Editing a minibinder against nucleoid-associated protein CMJ77_07345

The target is the nucleoid-associated protein CMJ77_07345 from Planctomycetales, possibly a single domain of it. Its site spans an N-terminal helix, a later helix, and the loops and short helix near the C-terminus. A 79-residue minibinder meets it with two helices.

Target sequence: MRQAQEMGGRMQEINEQLKVKRVQGEAGGGMVRVEANGLGEILKVTIEPSLIERQELEMIEDLVPAAVNQALRNAKEAHAELMKSLTDGFELPGLDEAMAKFTGGGNITD

Starting binder: SRRARRELKERFNQEALVYLLEVKDLREEVRRARRAGDREAARDAARRLREVAEPFQVFLKESIAELDAIDAAAADDND

Predicted structure:
């Protein structure tokens, strides 16, 4: 029988594992690169020095959100791929339906 | 609402992952016991697998029902 106390401890362990995972996002051919973890936390933003030197403020303001959004999409995709890989060969009523409803349509815009 | 829908999906993804990892570990334990010829360990691991799978199935059904309720409420507001 599952208890809420045990579930909370397991969720903490899973969150710690997700924190060590790394995903990347980039924009402008790599002129802005972003690193995030599996929880979707942004850990580092790297901006090509030439953008700074040329004072390309508008380009930086365009590329940073694009790179961040890509990193976040990649984090969600990695999570979904992990969940789907864990269902391989395991049959349980309702599992396929739930996976389709909860992971198959993950879109940042919706 | 879209916020409620998003929050439910996020909680589902976290909790479902816990169940799936427990299931994976127990399935490996059953396979390991079978390879070793240890019928009692295999039976015990299979029993423990069922004990995780049953509440997981309940969780899946409840999560689907909650999402459907949110979507039904949103449809009433839009129509």
């Amino acid at each position: 029988m599952r208890q809420a106390q045990e579930m909370g401890g397991r969720m903490q362990e899973i969150n710690e594992q997700l924190k060590v995972k790394r995903v990347q996002g980039e924009a402008g051919g790599g002129m802005v690169r972003v690193e995030a973890n599996g929880l979707g936390e942004i850990l580092k933003v790297t901006i090509e020095p030439s953008l700074i030197e040329r004072q390309e403020l508008e380009m930086i303001e365009d590329l940073v959100p694009a790179a961040v959004n890509q990193a976040l999409r990649n984090a969600k995709e990695a999570h979904a791929e992990l969940m789907k890989s864990l269902t391989d060969g395991f049959e349980l009523p309702g599992l396929d339906e739930a996976m389709a409803k909860f992971t198959g349509g993950g879109n940042i815009t919706d | 609402s879209r916020r409620a829908r998003r929050e439910l999906k996020e909680r589902f993804n976290q909790e479902a992952l816990v169940y799936l990892l427990e299931v994976k570990d127990l399935r490996e334990e059953v396979r390991r016991a079978r390879r070793a010829g240890d019928r009692e360990a295999a039976r015990d691991a299979a029993r423990r697998l069922r004990e995780v799978a049953e509440p997981f199935q309940v969780f899946l059904k409840e999560s689907i029902a909650e999402l459907d309720a949110i979507d039904a409420a949103a449809a009433d507001d839009n129509d």

All structures and outcomes here come from prediction rather than measurement, and real binding may differ. Every edit is to the binder, and each round is built on and compared with the running best.

Round 1 pairs Glu22Trp with Gln57Glu, which together are predicted to favor complex formation. In the first helix, position 22 trades a salt bridge with target Arg10 for packing against Glu6 and Arg10, whose long side chains can lie along an indole ring. In the second helix, position 57 stays against target Leu92 and Pro93. Their contributions cannot be separated, and both edits are carried forward.

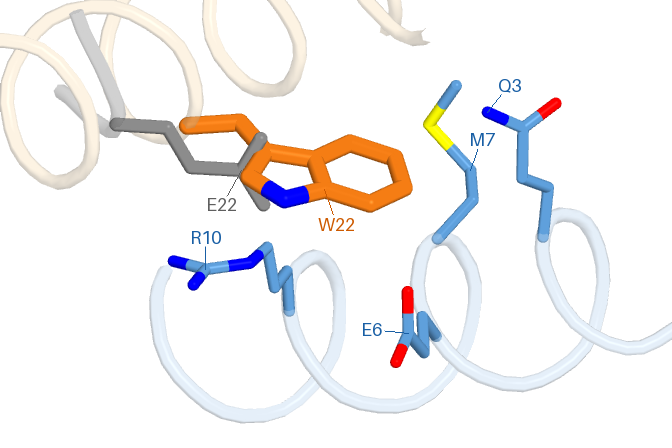
Glu22Trp beside target Gln3, Glu6, Met7 and Arg10, with the old side chain gray, the new one orange and target residues blue. Each close-up shows one of several predicted models, with close polar atoms joined by dashes; the text follows the consensus of the predictions, so the two can differ.

In round 2, Leu67Phe preserves the modelled interaction at about the same level. Either side chain rests against target Lys101 and Phe102, so an aromatic ring seems to add little here. Leu67 stays.

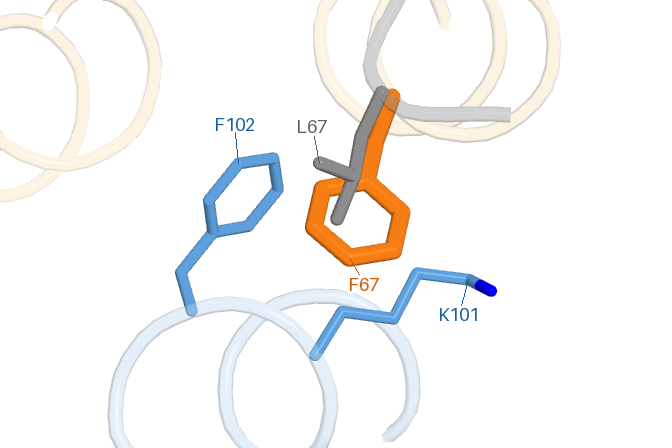
Leu67Phe with target Lys101 and Phe102.

Round 3 brings Leu17Pro and Asp25Glu, and the predicted association is favored over the running best. Proline keeps target Ile14 and Met83 but gives up His79 and Leu82, while binder Asn13 gains a backbone hydrogen bond to His79. Glu25 retains the salt bridge to target Arg10, though it approaches the like-charged Glu13. Proline usually strains a helix, and the contacts do not clearly explain the gain. Both edits are kept.

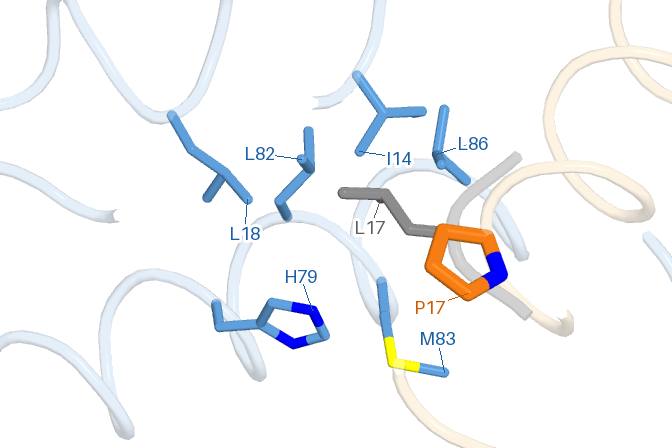
Leu17Pro among target Ile14, His79, Leu82 and Met83.

Round 4 tries Leu21Phe, and the predicted hold on the target is far looser. Leucine sits against target Arg10, Glu13 and Ile14, whereas the variant cannot be placed reliably on the target. The rigid ring may be too large for this spot. Leu21 stays.

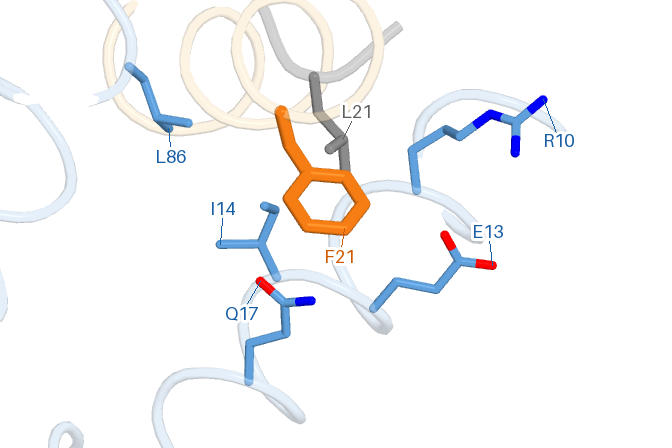
Leu21Phe near target Arg10, Glu13 and Ile14.

Round 5 combines Leu60Phe and Ile64Lys, which are expected to strongly disfavor complex formation. Position 60 keeps target Leu92 and Leu95 and exchanges Gly94 for Ala98. Lys64 holds only Ala98, losing Glu97 and Lys101. Crowding by the ring or a positive charge near target Lys101 could be responsible. Neither edit is kept.

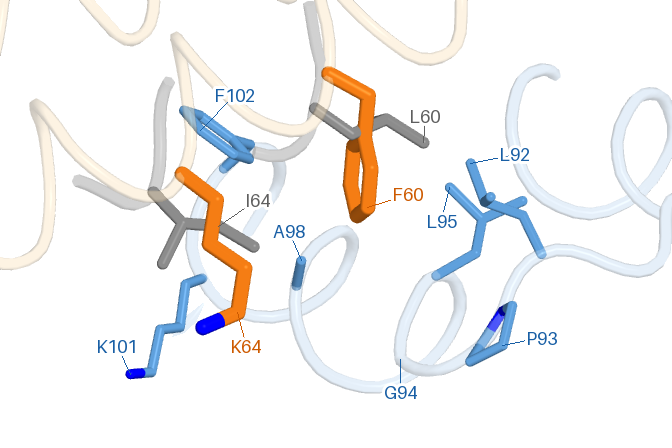
Leu60Phe and Ile64Lys with target Leu92, Leu95, Ala98 and Lys101.

In round 6, Gln14Glu leaves the computed interaction essentially unchanged. Both side chains only graze target Met11, so the added charge probably has little to act on. Gln14 stays.

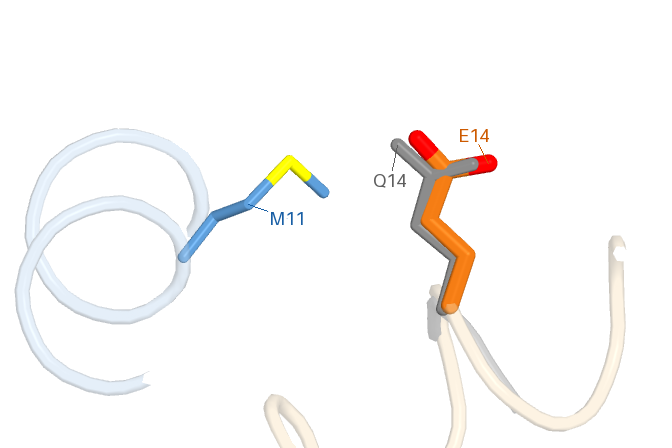
Gln14Glu beside target Met11.

For round 7's Asn13Tyr variant, the predicted association is favored over the running best. Asparagine contacts only target His79. Tyrosine keeps that contact and the backbone hydrogen bond, and also reaches Lys76, Ala80, Met83 and Thr103, while neighboring binder Phe12 picks up target Met99. The ring appears to fill space that the short amide left open. This edit is carried forward.

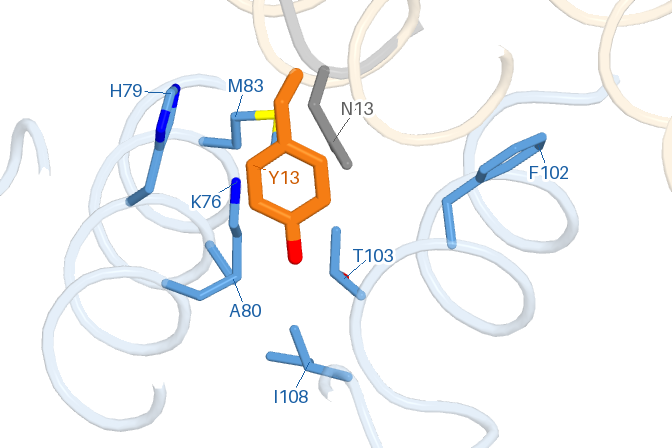
Asn13Tyr among target Lys76, His79, Ala80, Met83 and Thr103.

With Trp22Leu in round 8, the modelled hold is looser. Tryptophan by now covers target Gln3, Glu6, Met7 and Arg10, but leucine merely brushes Glu6 and Arg10. This suggests that the broad ring matters, and that hydrophobicity alone is not enough. Trp22 stays.

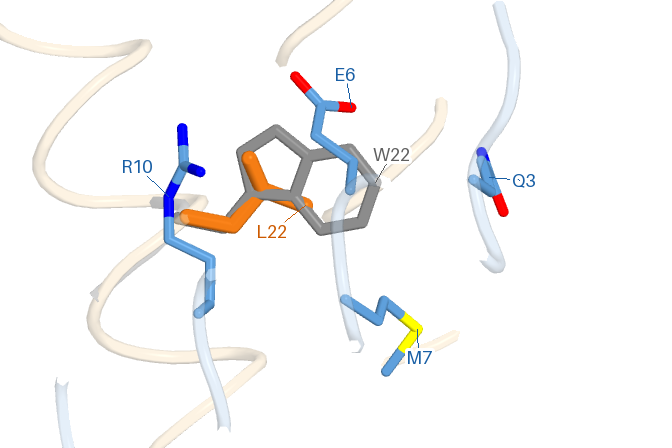
Trp22Leu against target Gln3, Glu6, Met7 and Arg10.

Round 9 introduces Glu57Arg and Lys61Arg, which are predicted to leave complex formation about unaffected. Arg57 keeps target Pro93 but loses Leu92, and position 61 goes from a faint touch on Pro93 to no lasting contact. Charge at 57 seems to matter little beside these uncharged loop residues. Neither edit is kept.

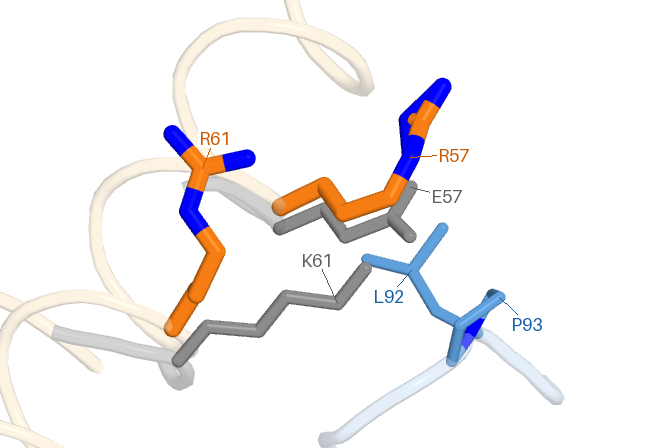
Glu57Arg and Lys61Arg near target Leu92 and Pro93.

In round 10, with Arg5Lys and Leu60Phe, the modelled interaction is greatly weakened. Position 5 loses only a marginal contact with target Asp110. Phe60 adds target Leu92, Pro93 and Ala98 to leucine's Gly94 and Leu95, while binder Ile64 loses Gly94. Touching more need not mean fitting better. Leu60Phe is the likelier cause, since round 5 shares it, though neither round isolates it. Both edits are dropped.

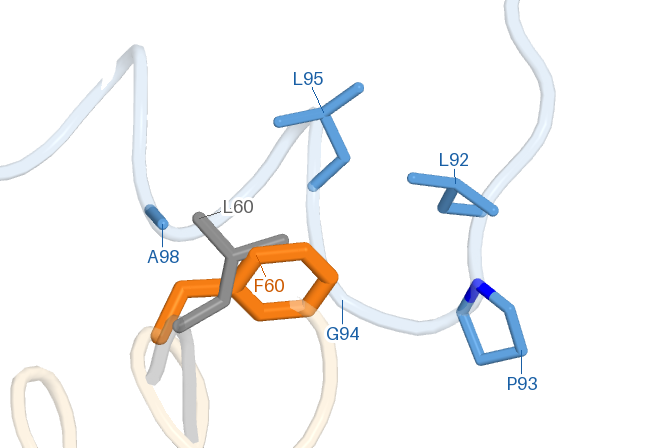
Leu60Phe with target Leu92, Pro93, Gly94, Leu95 and Ala98.

Round 11 makes Lys9Val and Val23Ile, and the expected association is on par with the running best. Val9 stays against target Phe102 but lacks lysine's hydrogen bond to the Ile108 backbone, which thus looks dispensable. Position 23 meets target Phe90 either way. Neither edit is kept.

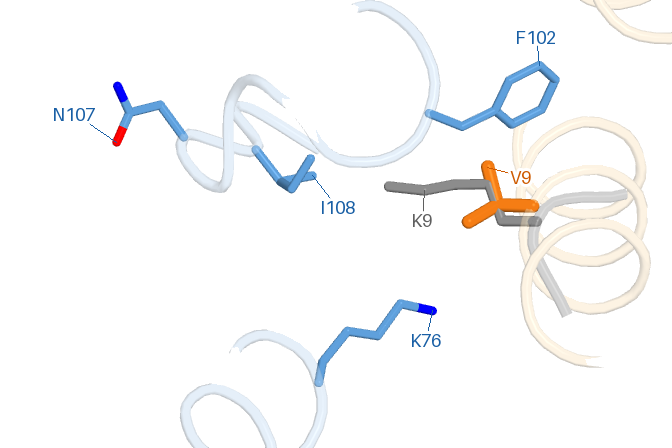
Lys9Val near target Phe102 and Ile108.

Round 12's Ile64Leu gives a predicted hold that is neither firmer nor looser. Leucine keeps target Gly94, Glu97 and Ala98 and lets go of Lys101, while binder Leu60 gains target Leu92. The small shifts may offset one another. Ile64 stays.

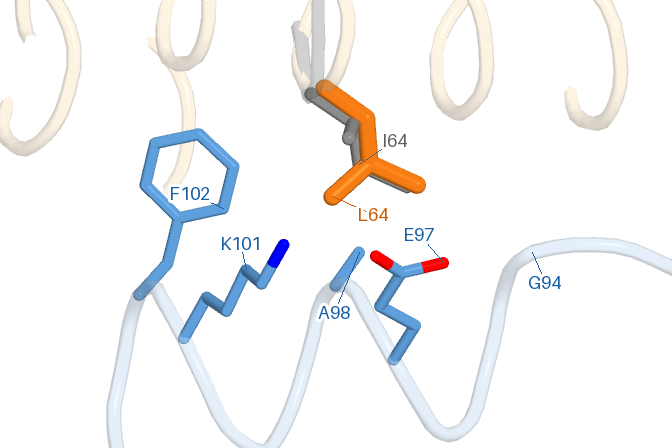
Ile64Leu with target Gly94, Glu97, Ala98 and Lys101.

In round 13, Lys9Val and Ile64Val are predicted to have little effect on complex formation. Val9 again keeps target Phe102 without the Ile108 hydrogen bond. Val64 loses target Gly94 but retains Glu97, Ala98 and Lys101, so the exact aliphatic shape appears unimportant. Neither edit is kept.

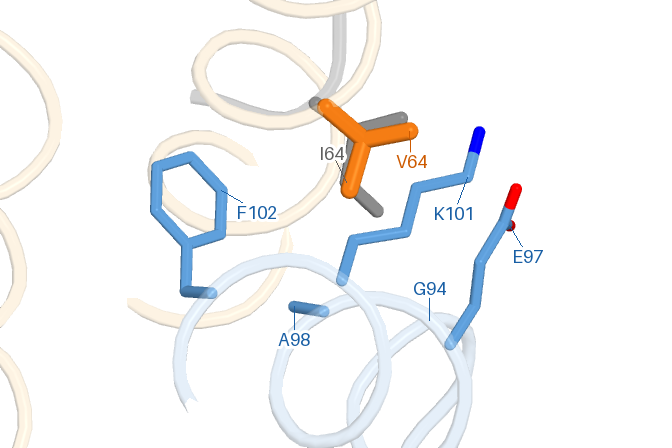
Ile64Val with target Gly94, Glu97, Ala98 and Lys101.

With Val23Ile and Arg27Leu in round 14, the computed interaction is roughly preserved. Both positions still lean on target Phe90, although leucine cannot make arginine's hydrogen bond to the Gly89 backbone. Nonpolar contact may be sufficient at this loop. The running best stands.

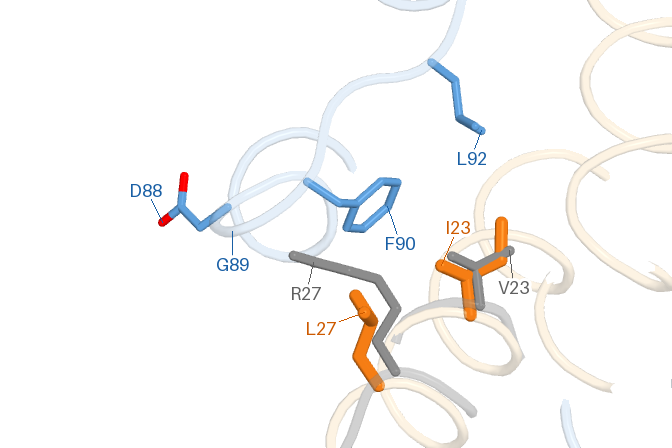
Val23Ile and Arg27Leu near target Gly89 and Phe90.

For Val18Ile in round 15, the predicted association is on par with the running best. Isoleucine keeps target Met7 and Met11 and loses Arg10. The flexible methionines can probably accommodate either branched side chain. Val18 stays.

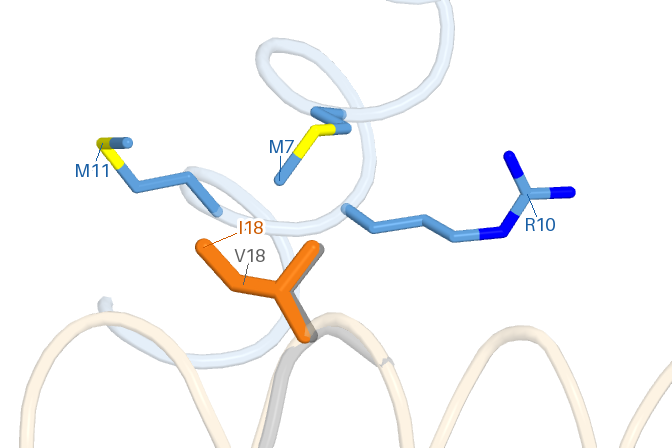
Val18Ile beside target Met7, Arg10 and Met11.

Round 16 pairs Leu8Trp with Leu67Glu, and the modelled hold is far looser. Both leucines lie against target Phe102. Trp8 hardly reaches it, and Glu67 keeps only Lys101. Binder Tyr13 also loses target Lys76 and Thr103. Uncovering Phe102 from both helices plausibly explains the drop, though neither edit can be singled out. Both are discarded.

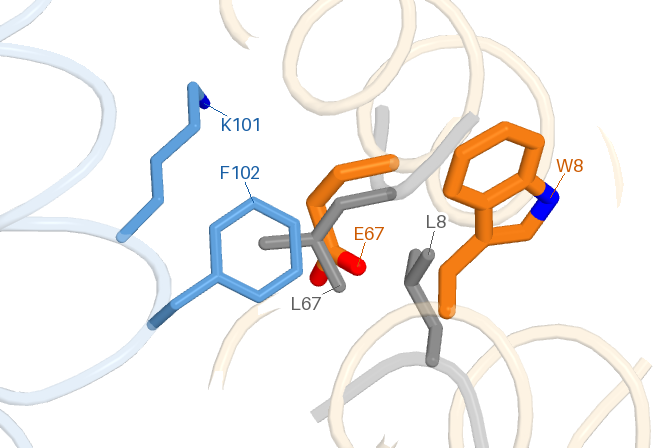
Leu8Trp and Leu67Glu around target Lys101 and Phe102.

Round 17 tries Glu57Leu and Ser63Tyr, which are expected to strongly disfavor complex formation. Leu57 keeps target Leu92 and Pro93, but position 63 moves from Phe102 to Ala98. Elsewhere, binder Tyr13 loses target Thr103, Leu20 loses Thr87, and Arg27 loses its bond to Gly89. A bulky ring in place of serine may shift the fit, though Leu57 could contribute. Neither edit is kept.

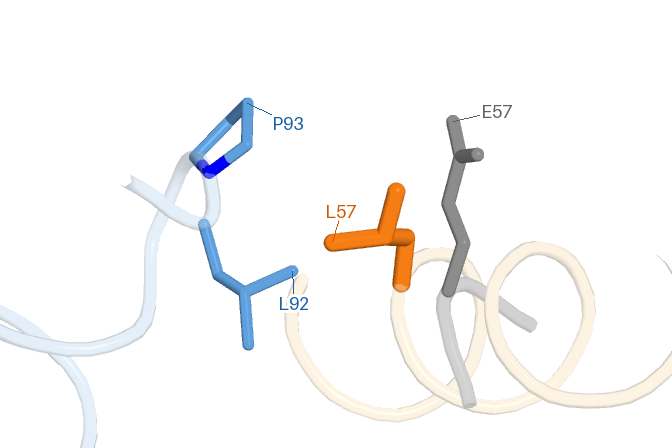
Glu57Leu beside target Leu92 and Pro93.

The overall best is the round 7 design, carrying Asn13Tyr, Leu17Pro, Glu22Trp, Asp25Glu and Gln57Glu. It is predicted to bind far better than the starting binder, with a confidently modelled interface.

Final binder: SRRARRELKERFYQEAPVYLLWVKELREEVRRARRAGDREAARDAARRLREVAEPFEVFLKESIAELDAIDAAAADDND

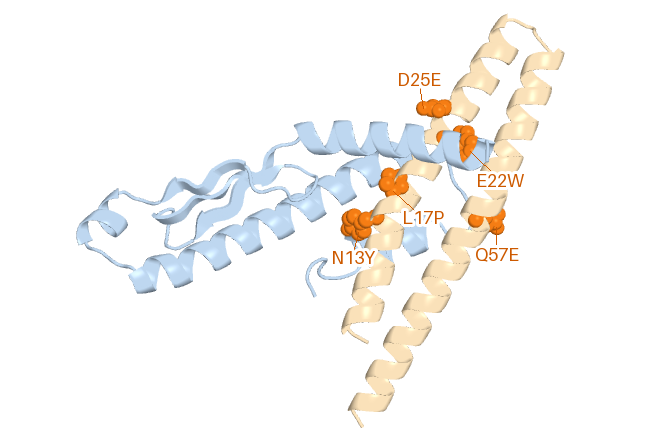
The final complex, with the target pale blue, the binder pale orange and side chains that differ from the start as orange spheres.

For this target, the predictions favor a largely nonpolar binder face with large rings in particular places: Tyr13 by target His79 and Met83, and Trp22 across the N-terminal helix. They favor leucine at binder position 21, and probably at 60. Target Phe102 appears to need cover, supplied by binder Leu8, Phe12, a small residue at 63, and leucine or phenylalanine at 67. Aliphatic residues suit binder positions 18, 23 and 64, while 9, 14, 27 and 61 look tolerant. Pro17, Glu25 and Glu57 are favored only as parts of pairs. Binder Phe12, Tyr19, Leu20 and Phe56 also carry nonpolar contacts, and Asp68 forms a salt bridge with target Lys101, but none of these was varied.

The predictions argue against phenylalanine at binder position 21 and shrinking Trp22 to leucine. Less certainly, because these came in paired edits, they disfavor large rings at 8, 60 and 63, lysine at 64 and glutamate at 67.